Student: How does a binder grip a patch of aromatic and aliphatic side chains, which shed water readily, when acidic groups that prefer to stay hydrated sit right beside them? That is the problem at this site on an ABC transporter ATP-binding protein from Gemmatimonadota.

The target sequence is: MPPILTVDALEVRFPAFHLGPLSFSIHGGETVALLGANAAGKTTLLRAVTDRLHDRTGTIALAGRDIRTAPPAWRARIGFASEAPLADPALRVREWLAFLADVYPTWNRTEAAALVERLGVDPSLRISALSRGSQVKVAFIAAEAYRPDLLVLDEPTNGLDPVVRMDFLALLRERFNNAPDRALLFSSHLLEDVEALCDRALLIRDGQLLHELSGTQLSEARAEGRLTSVVADALRSTA

The starting design, a 78-residue minibinder, is: MFDEQSRRLQDLLEQMASDYERLRRYASRDEARRLEELMRRFEEVIDRASSFFDQEDLVALFSIRQRFKDEVRRIRRR

This is the structural model for those sequences.
Amino acid sequence: MPPILTVDALEVRFPAFHLGPLSFSIHGGETVALLGANAAGKTTLLRAVTDRLHDRTGTIALAGRDIRTAPPAWRARIGFASEAPLADPALRVREWLAFLADVYPTWNRTEAAALVERLGVDPSLRISALSRGSQVKVAFIAAEAYRPDLLVLDEPTNGLDPVVRMDFLALLRERFNNAPDRALLFSSHLLEDVEALCDRALLIRDGQLLHELSGTQLSEARAEGRLTSVVADALRSTA
Amino acid sequence: MFDEQSRRLQDLLEQMASDYERLRRYASRDEARRLEELMRRFEEVIDRASSFFDQEDLVALFSIRQRFKDEVRRIRRR
Repeated sequence: MPPILTVDALEVRFPAFHLGPLSFSIHGGETVALLGANAAGKTTLLRAVTDRLHDRTGTIALAGRDIRTAPPAWRARIGFASEAPLADPALRVREWLAFLADVYPTWNRTEAAALVERLGVDPSLRISALSRGSQVKVAFIAAEAYRPDLLVLDEPTNGLDPVVRMDFLALLRERFNNAPDRALLFSSHLLEDVEALCDRALLIRDGQLLHELSGTQLSEARAEGRLTSVVADALRSTA
Repeated sequence: MFDEQSRRLQDLLEQMASDYERLRRYASRDEARRLEELMRRFEEVIDRASSFFDQEDLVALFSIRQRFKDEVRRIRRR
């Protein structure tokens, strides 16, 4: 089965920071964590794979087509929810979602409504009246309800209280469990998120992909009570 | 290159233009100018984004259209 995402020799250079070169792929049915400390390059990598960062080298292919040369409609195959707040504080949630439903041909109104209910978002509120956690939930709904092939979430649990965080992770797991035509890529600095959600983890430090941990390796480390030490050793290694 | 999202946004601009044409004879000079400016700004974002619309573009387009609809509603109430 061909991968949904292929990243080959991706490199981004800033004056004080260098991402890559790094390579990896994501297949349908996978939930993949990008795990690392803040400033490790997680957001830079996610911006590159969602084509929000054009000054880069290497190849990023979505469903077999290079995202730089694919038709613009190909971008509907990627959903992206960033940590950045929504731009217009005057928007009501329901008005924003209705607008997106008008412009995305694959928007699923039933799923959007179910997500609003499940995540406890009041659609009558203005975005400016929402807590940060609720703004993250609205951004997630906006990125998910048109059913992209790849959903990309940048620190999706940051700003959520522990109970809400666990409920959100459970929802993500339910949605991506048995979804062989879709994949989830999310960044986190929290091992608990990896334990709760992912099938694989990509460990990143100082702009370099240090290790990839398979679902088998994660399960074995967890069963042996070594998951924290395995992740810590991998993040310390310069291999 | 076909872009269905861009076509749907052009359809929204055409809806705004239709609403304006039905209202223009009832709008003051200042009201007409504001509505025309909002349509112009909407079209500029569509043109600038060309064939790729990120979330920030979509938020701008929504905000412009919502302001247009609010102004139309205000004029109809008078």

Tutor: Bear in mind that every structure and outcome here is a computed prediction, untested by experiment. Each candidate carries binder mutations and is compared with the incumbent, the best design so far.

Student: In binder helix 1, L12 rests against the target's F99. Is there any binding benefit from L12K?

Tutor: Yes, a predicted benefit, and this candidate becomes the incumbent. K12 still meets F99 and adds a salt bridge to target D102, though binder S51 loses touch with target P72. Lysine probably suits this boundary because its hydrocarbon stem can cover the ring while its charged tip reaches the acid.

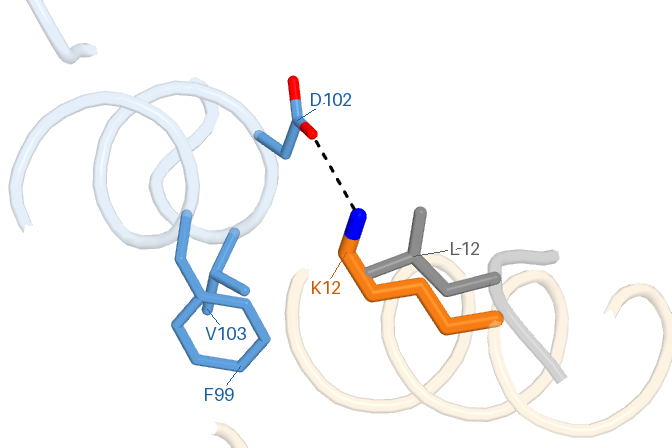
L12K beside target F99, D102 and V103, with the old side chain gray, the new one orange and target residues blue. The close-ups each come from a single predicted structure, whose polar contacts are dashed; the text follows the consensus of the predictions, so the two can differ.

Student: Q5 in helix 1 touches target V103 and Y104, while L58 in helix 3 nestles among target W96, F99, L100 and Y104. Evaluate Q5L with L58G: better binder, worse binder, or equivalent?

Tutor: A far worse binder, by prediction, with no reliable bound arrangement. Glycine likely empties a hydrophobic niche and loosens the helix, but Q5L may share the blame.

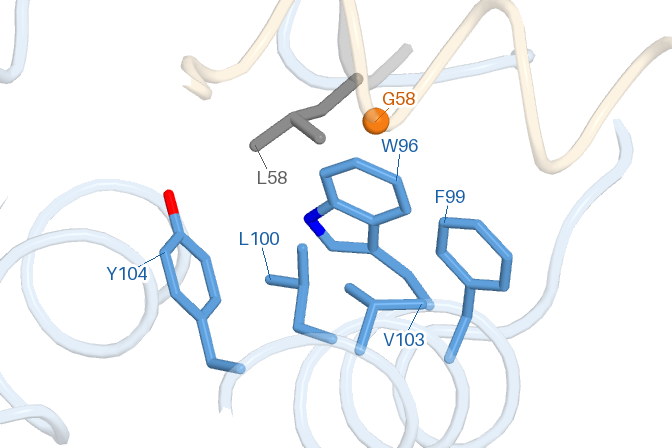
L58G amid target W96, F99, L100, V103 and Y104.

Student: Loop residue D3 touches target P72, loop residue F53 has no lasting partner, and S63 in helix 3 hydrogen-bonds to target D88. Is D3K with F53I and S63D a gain, a loss, or neutral for binding?

Tutor: A large predicted loss, and no convincing complex forms. Placing an acid beside target D88 could cause repulsion, although the three mutations cannot be separated here.

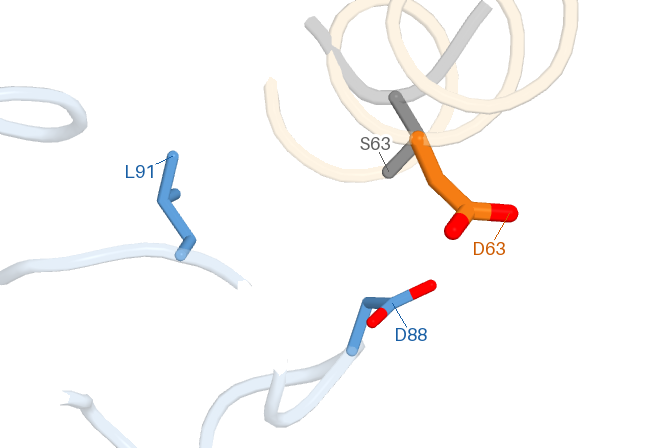
S63D near target D88 and L91.

Student: R8 in helix 1 hydrogen-bonds to the backbone of target D102 and touches V103 and P105. In helix 3, L61 grazes target F99, and F62 lies against target L91, E95, W96 and F99. Where does R8S with L61E and F62L land relative to the incumbent?

Tutor: Far below it in the predictions, without a dependable docking position. Losing arginine's hydrogen bond and bringing a charge near the hydrophobic patch are both plausible causes, but neither is isolated.

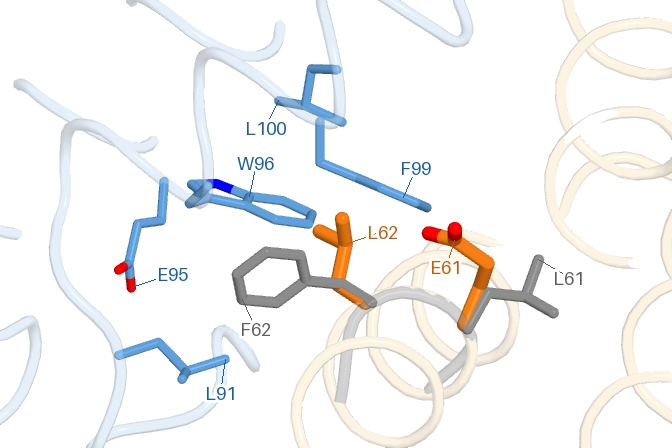
F62L and L61E, overlaid on the earlier design's pose, with target L91, E95, W96, F99 and L100.

Student: L9 in helix 1 contacts target V103, and loop residue F52 contacts target P72 and R75. Categorise L9F with F52M: affinity-enhancing, affinity-reducing, or affinity-neutral.

Tutor: Strongly affinity-reducing, as modelled, leaving the binder's placement uncertain. A ring might crowd position 9, or methionine might poorly replace the flat face at 52.

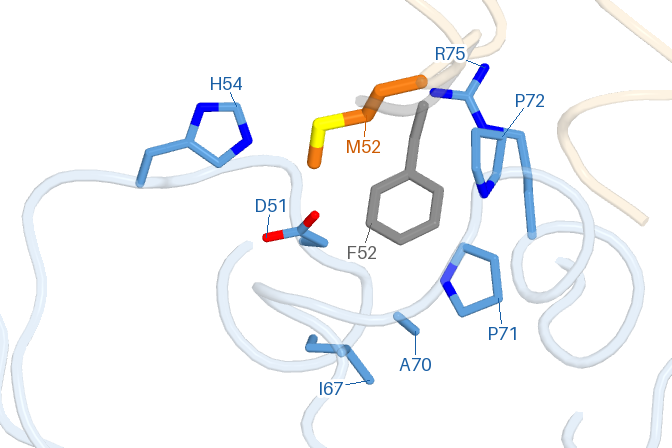
F52M, overlaid on the earlier design's pose, with target residues including P71, P72 and R75.

Student: Binder F53 has no steady contact, whereas F62 meets target L91, E95, W96 and F99. Suppose I say F53W with F62Y would impair recognition of the target. True?

Tutor: True, recognition is predicted to suffer. W53 only brushes target Y104. Y62 gains a hydrogen bond to target E95 but loses W96. That bond may not repay the lost packing and the cost of dehydrating a hydroxyl, though F53W could also contribute.

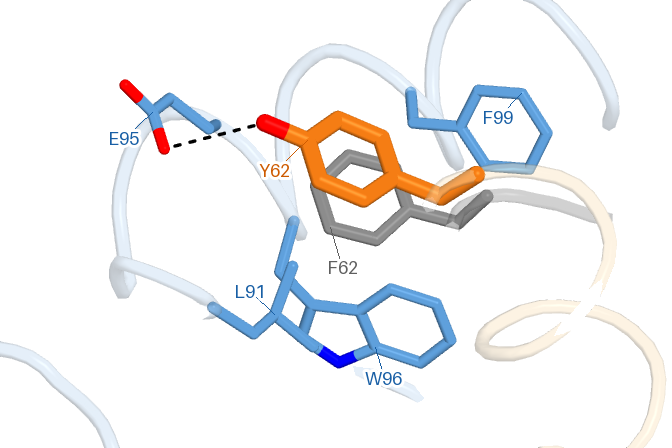
F62Y with target L91, E95, W96 and F99.

Student: R65 in helix 3 just skims target F99. Does R65L bring any binding benefit?

Tutor: No benefit and no harm are predicted, so the incumbent stays. L65 sits more firmly against F99, but extra hydrophobic contact here apparently adds little.

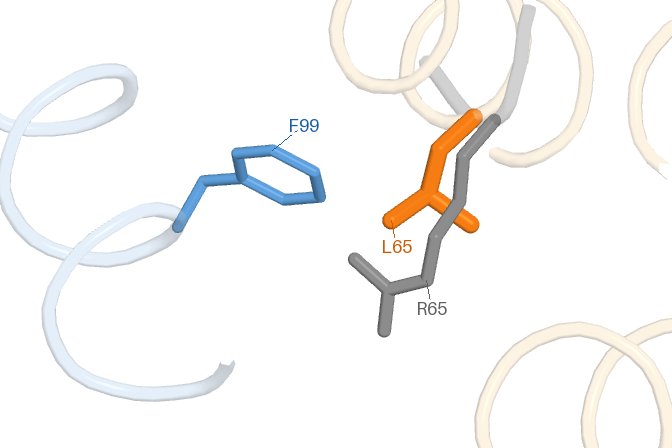
R65L beside target F99.

Student: Back to binder Q5, which leans on target V103 and Y104. Does Q5A make a better, worse, or equivalent binder?

Tutor: A worse binder, in the model. A5 scarcely reaches V103 and no longer meets Y104, suggesting that glutamine's length is useful. Polar side chains can supply packing too.

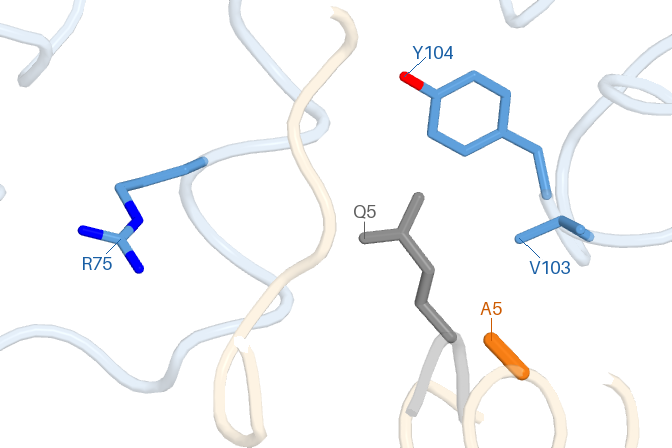
Q5A with target R75, V103 and Y104.

Student: Binder D3 sits against target P72. Label D3L as gain, loss, or neutral for binding.

Tutor: A predicted loss. L3 finds no stable partner. Binder M1 picks up target A76, Y104 and P105, while binder D54 loses target R52. The chain's beginning seems to rearrange, and its new contacts may not compensate for those given up.

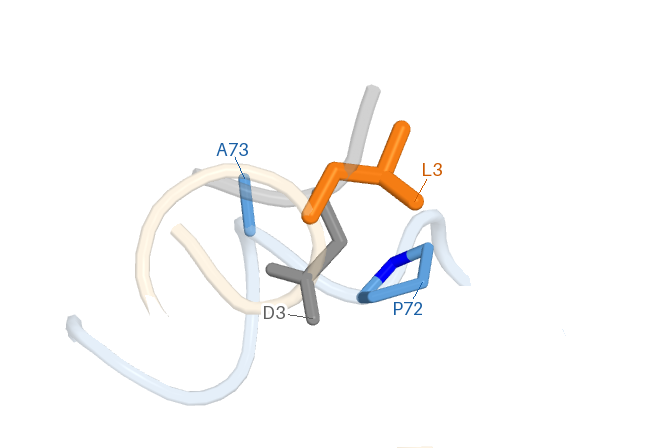
D3L near target P72 and A73.

Student: Binder R8 bonds to the target's D102 backbone and lies along V103 and P105. Where does R8V land against the incumbent?

Tutor: Below it, as computed. V8 touches D102, but the hydrogen bond and the other contacts disappear. Valine's side chain is short and cannot donate a hydrogen bond, which likely explains the decline.

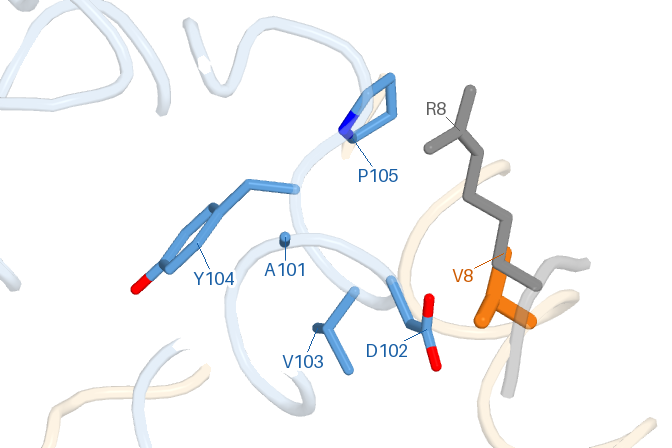
R8V alongside target A101 through P105.

Student: Loop residue S50 grazes target P72, and V59 in helix 3 meets target L86 and W96. Is S50A with V59F affinity-enhancing, affinity-reducing, or affinity-neutral?

Tutor: Affinity-enhancing, by prediction, and both mutations carry forward. A50 has no steady contact, while F59 keeps valine's partners and adds target A87, D88 and I127. Binder S51 regains target P72, and binder R67 forms a salt bridge with D88. The larger ring plausibly fills spare room, though its share cannot be separated from that of S50A.

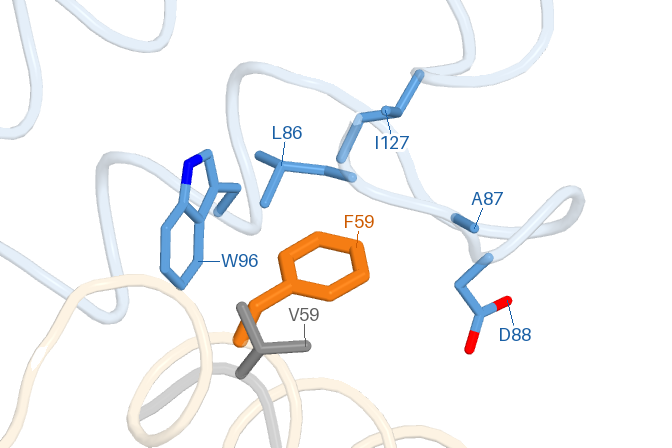
V59F among target L86, A87, D88, W96 and I127.

Student: Binder F62 still contacts target L91, E95, W96 and F99. F62A would impair recognition: true?

Tutor: Not true; recognition is predicted to improve, making this the incumbent. A62 retains W96 and F99. Binder R65 now settles against F99 and binder Q66 against E95, although binder Q55 loses its hydrogen bond to the target's F80 backbone and F59 loses target A87. A small side chain may let the helix seat better, so a residue with many contacts need not be the best fit.

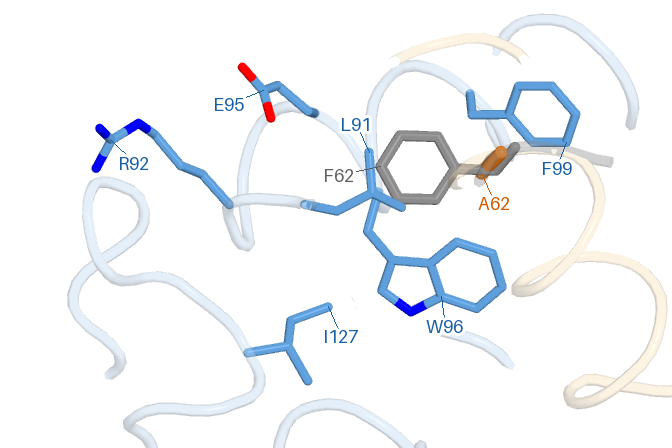
F62A with target L91, R92, E95, W96, F99 and I127.

Student: Binder L61 now rests on target F99. Any binding benefit from L61F?

Tutor: None. It's a predicted liability. F61 still meets F99, and binder A62 adds target L91, so the contacts don't explain the decline.

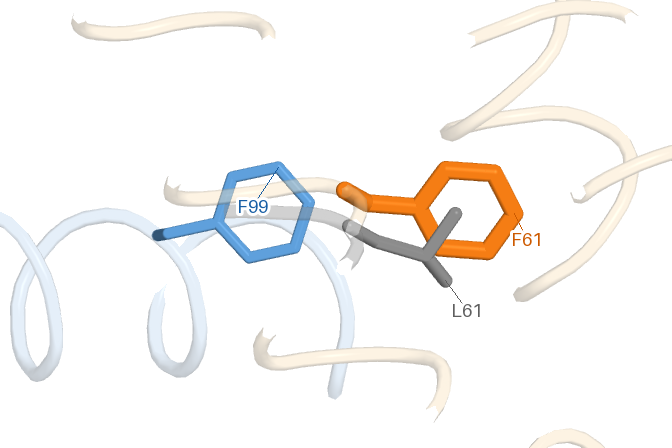
L61F beside target F99.

Student: D47 in helix 2 has no regular target contact, F52 lies on target R75, and S63 lightly touches target D88 and L91. Evaluate D47T with F52Y and S63A: better, worse, or equivalent?

Tutor: A better binder, as modelled, and all three join the incumbent. T47 remains without a partner, Y52 keeps R75, A63 presses against D88, and binder F59 recovers target A87. Tyrosine preserves an aromatic face for the arginine, and alanine may steady helix 3, but no single mutation can take the credit.

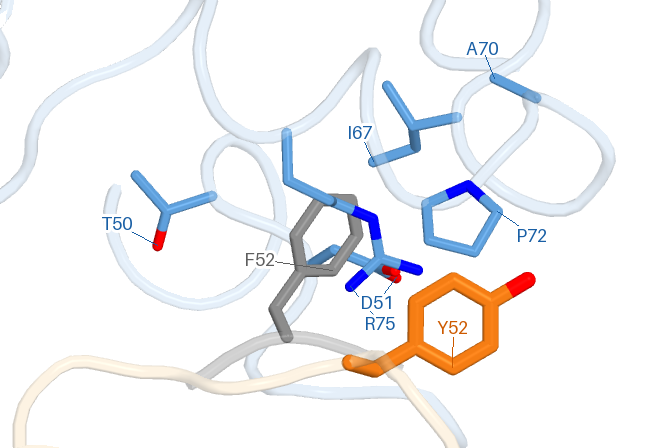
F52Y with target residues including I67, A70, P72 and R75.

Student: In the binder's loop, S51 touches target P72. Would you label S51P a gain, a loss, or neutral?

Tutor: A large predicted loss. P51 keeps P72 and its backbone hydrogen-bonds to target R75, but the binder shifts. Its I46 reaches target F99 and its R65 pairs with target D102, while E4 loses target P105 and Q5 loses both its packing and its hydrogen bond with target V103. Proline's restricted backbone probably redirects the loop, unseating the start of helix 1.

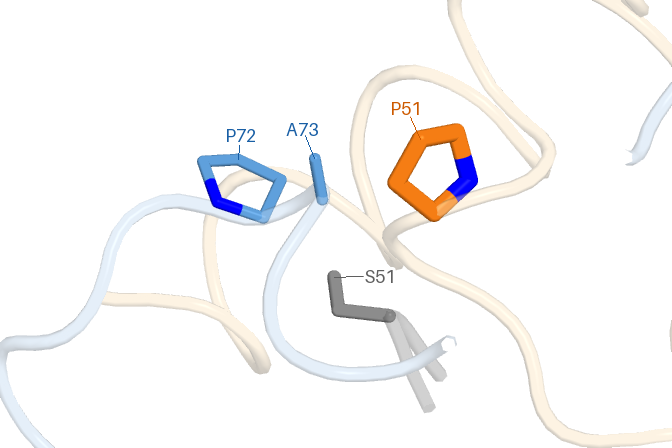
S51P near target P72 and A73, with the old binder overlaid on the new pose.

Student: Binder A62 sits against target W96 and F99. Where does A62E land relative to the incumbent?

Tutor: Below it, in the predictions. E62 touches target L91 and F99 but loses W96. A carboxylate is probably costly to bury there, especially near the target's acidic E95.

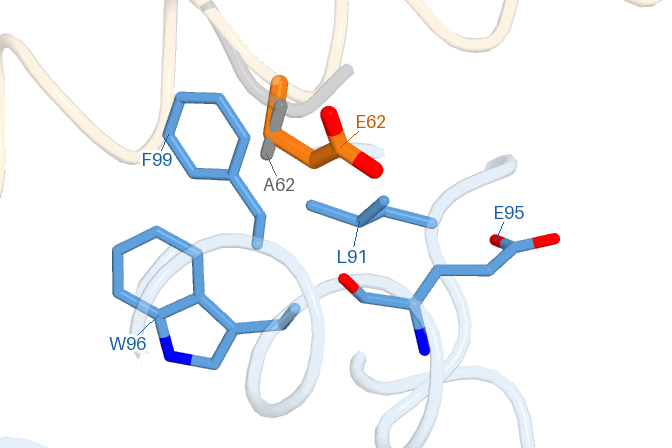
A62E with target L91, E95, W96 and F99.

Student: Which design is best overall?

Tutor: The one carrying L12K, D47T, S50A, F52Y, V59F, F62A and S63A. It is predicted to bind far better than the start, with a confidently modelled interface.

Its sequence is: MFDEQSRRLQDKLEQMASDYERLRRYASRDEARRLEELMRRFEEVITRAASYFDQEDLFALAAIRQRFKDEVRRIRRR

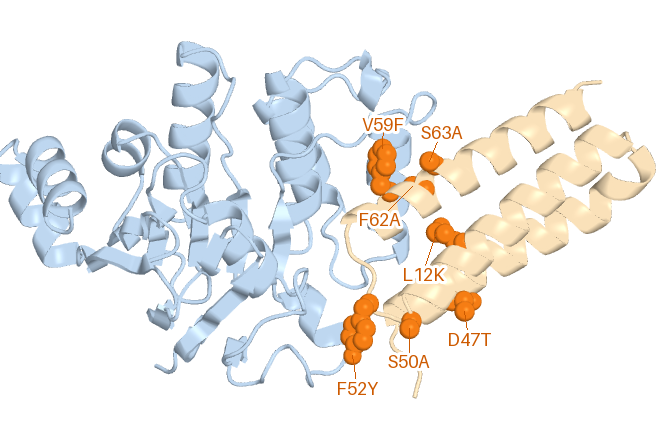
The whole final complex, with the target pale blue, the binder pale orange and side chains that differ from the start as orange spheres.

Student: So what does this target want from a binder?

Tutor: The predictions favor a hydrophobic centre on binder helix 3, sized position by position: leucine at 58 among target W96, F99, L100 and Y104, phenylalanine at 59 reaching toward target L86 and I127, leucine at 61 on target F99, and a small alanine at 62.

Around that centre, they favor long polar side chains with specific partners. On helix 1, flanking the hydrophobic L9, Q5 and R8 hydrogen-bond to the target backbone at V103 and D102 respectively, and K12 pairs with the charge of D102. On helix 3, Q55 bonds to the backbone of target A142, Q66 to target E95, and R67 pairs with target D88. The binder's loop offers an aromatic residue at 52 to target R75 and an acid at 54 to target R52.

They disfavor shortening binder residues 5 or 8, leucine at 3, proline at 51, phenylalanine at 61 and glutamate at 62. Glycine at 58 and acids at 61 or 63 also look risky, though that evidence comes only from combined mutations.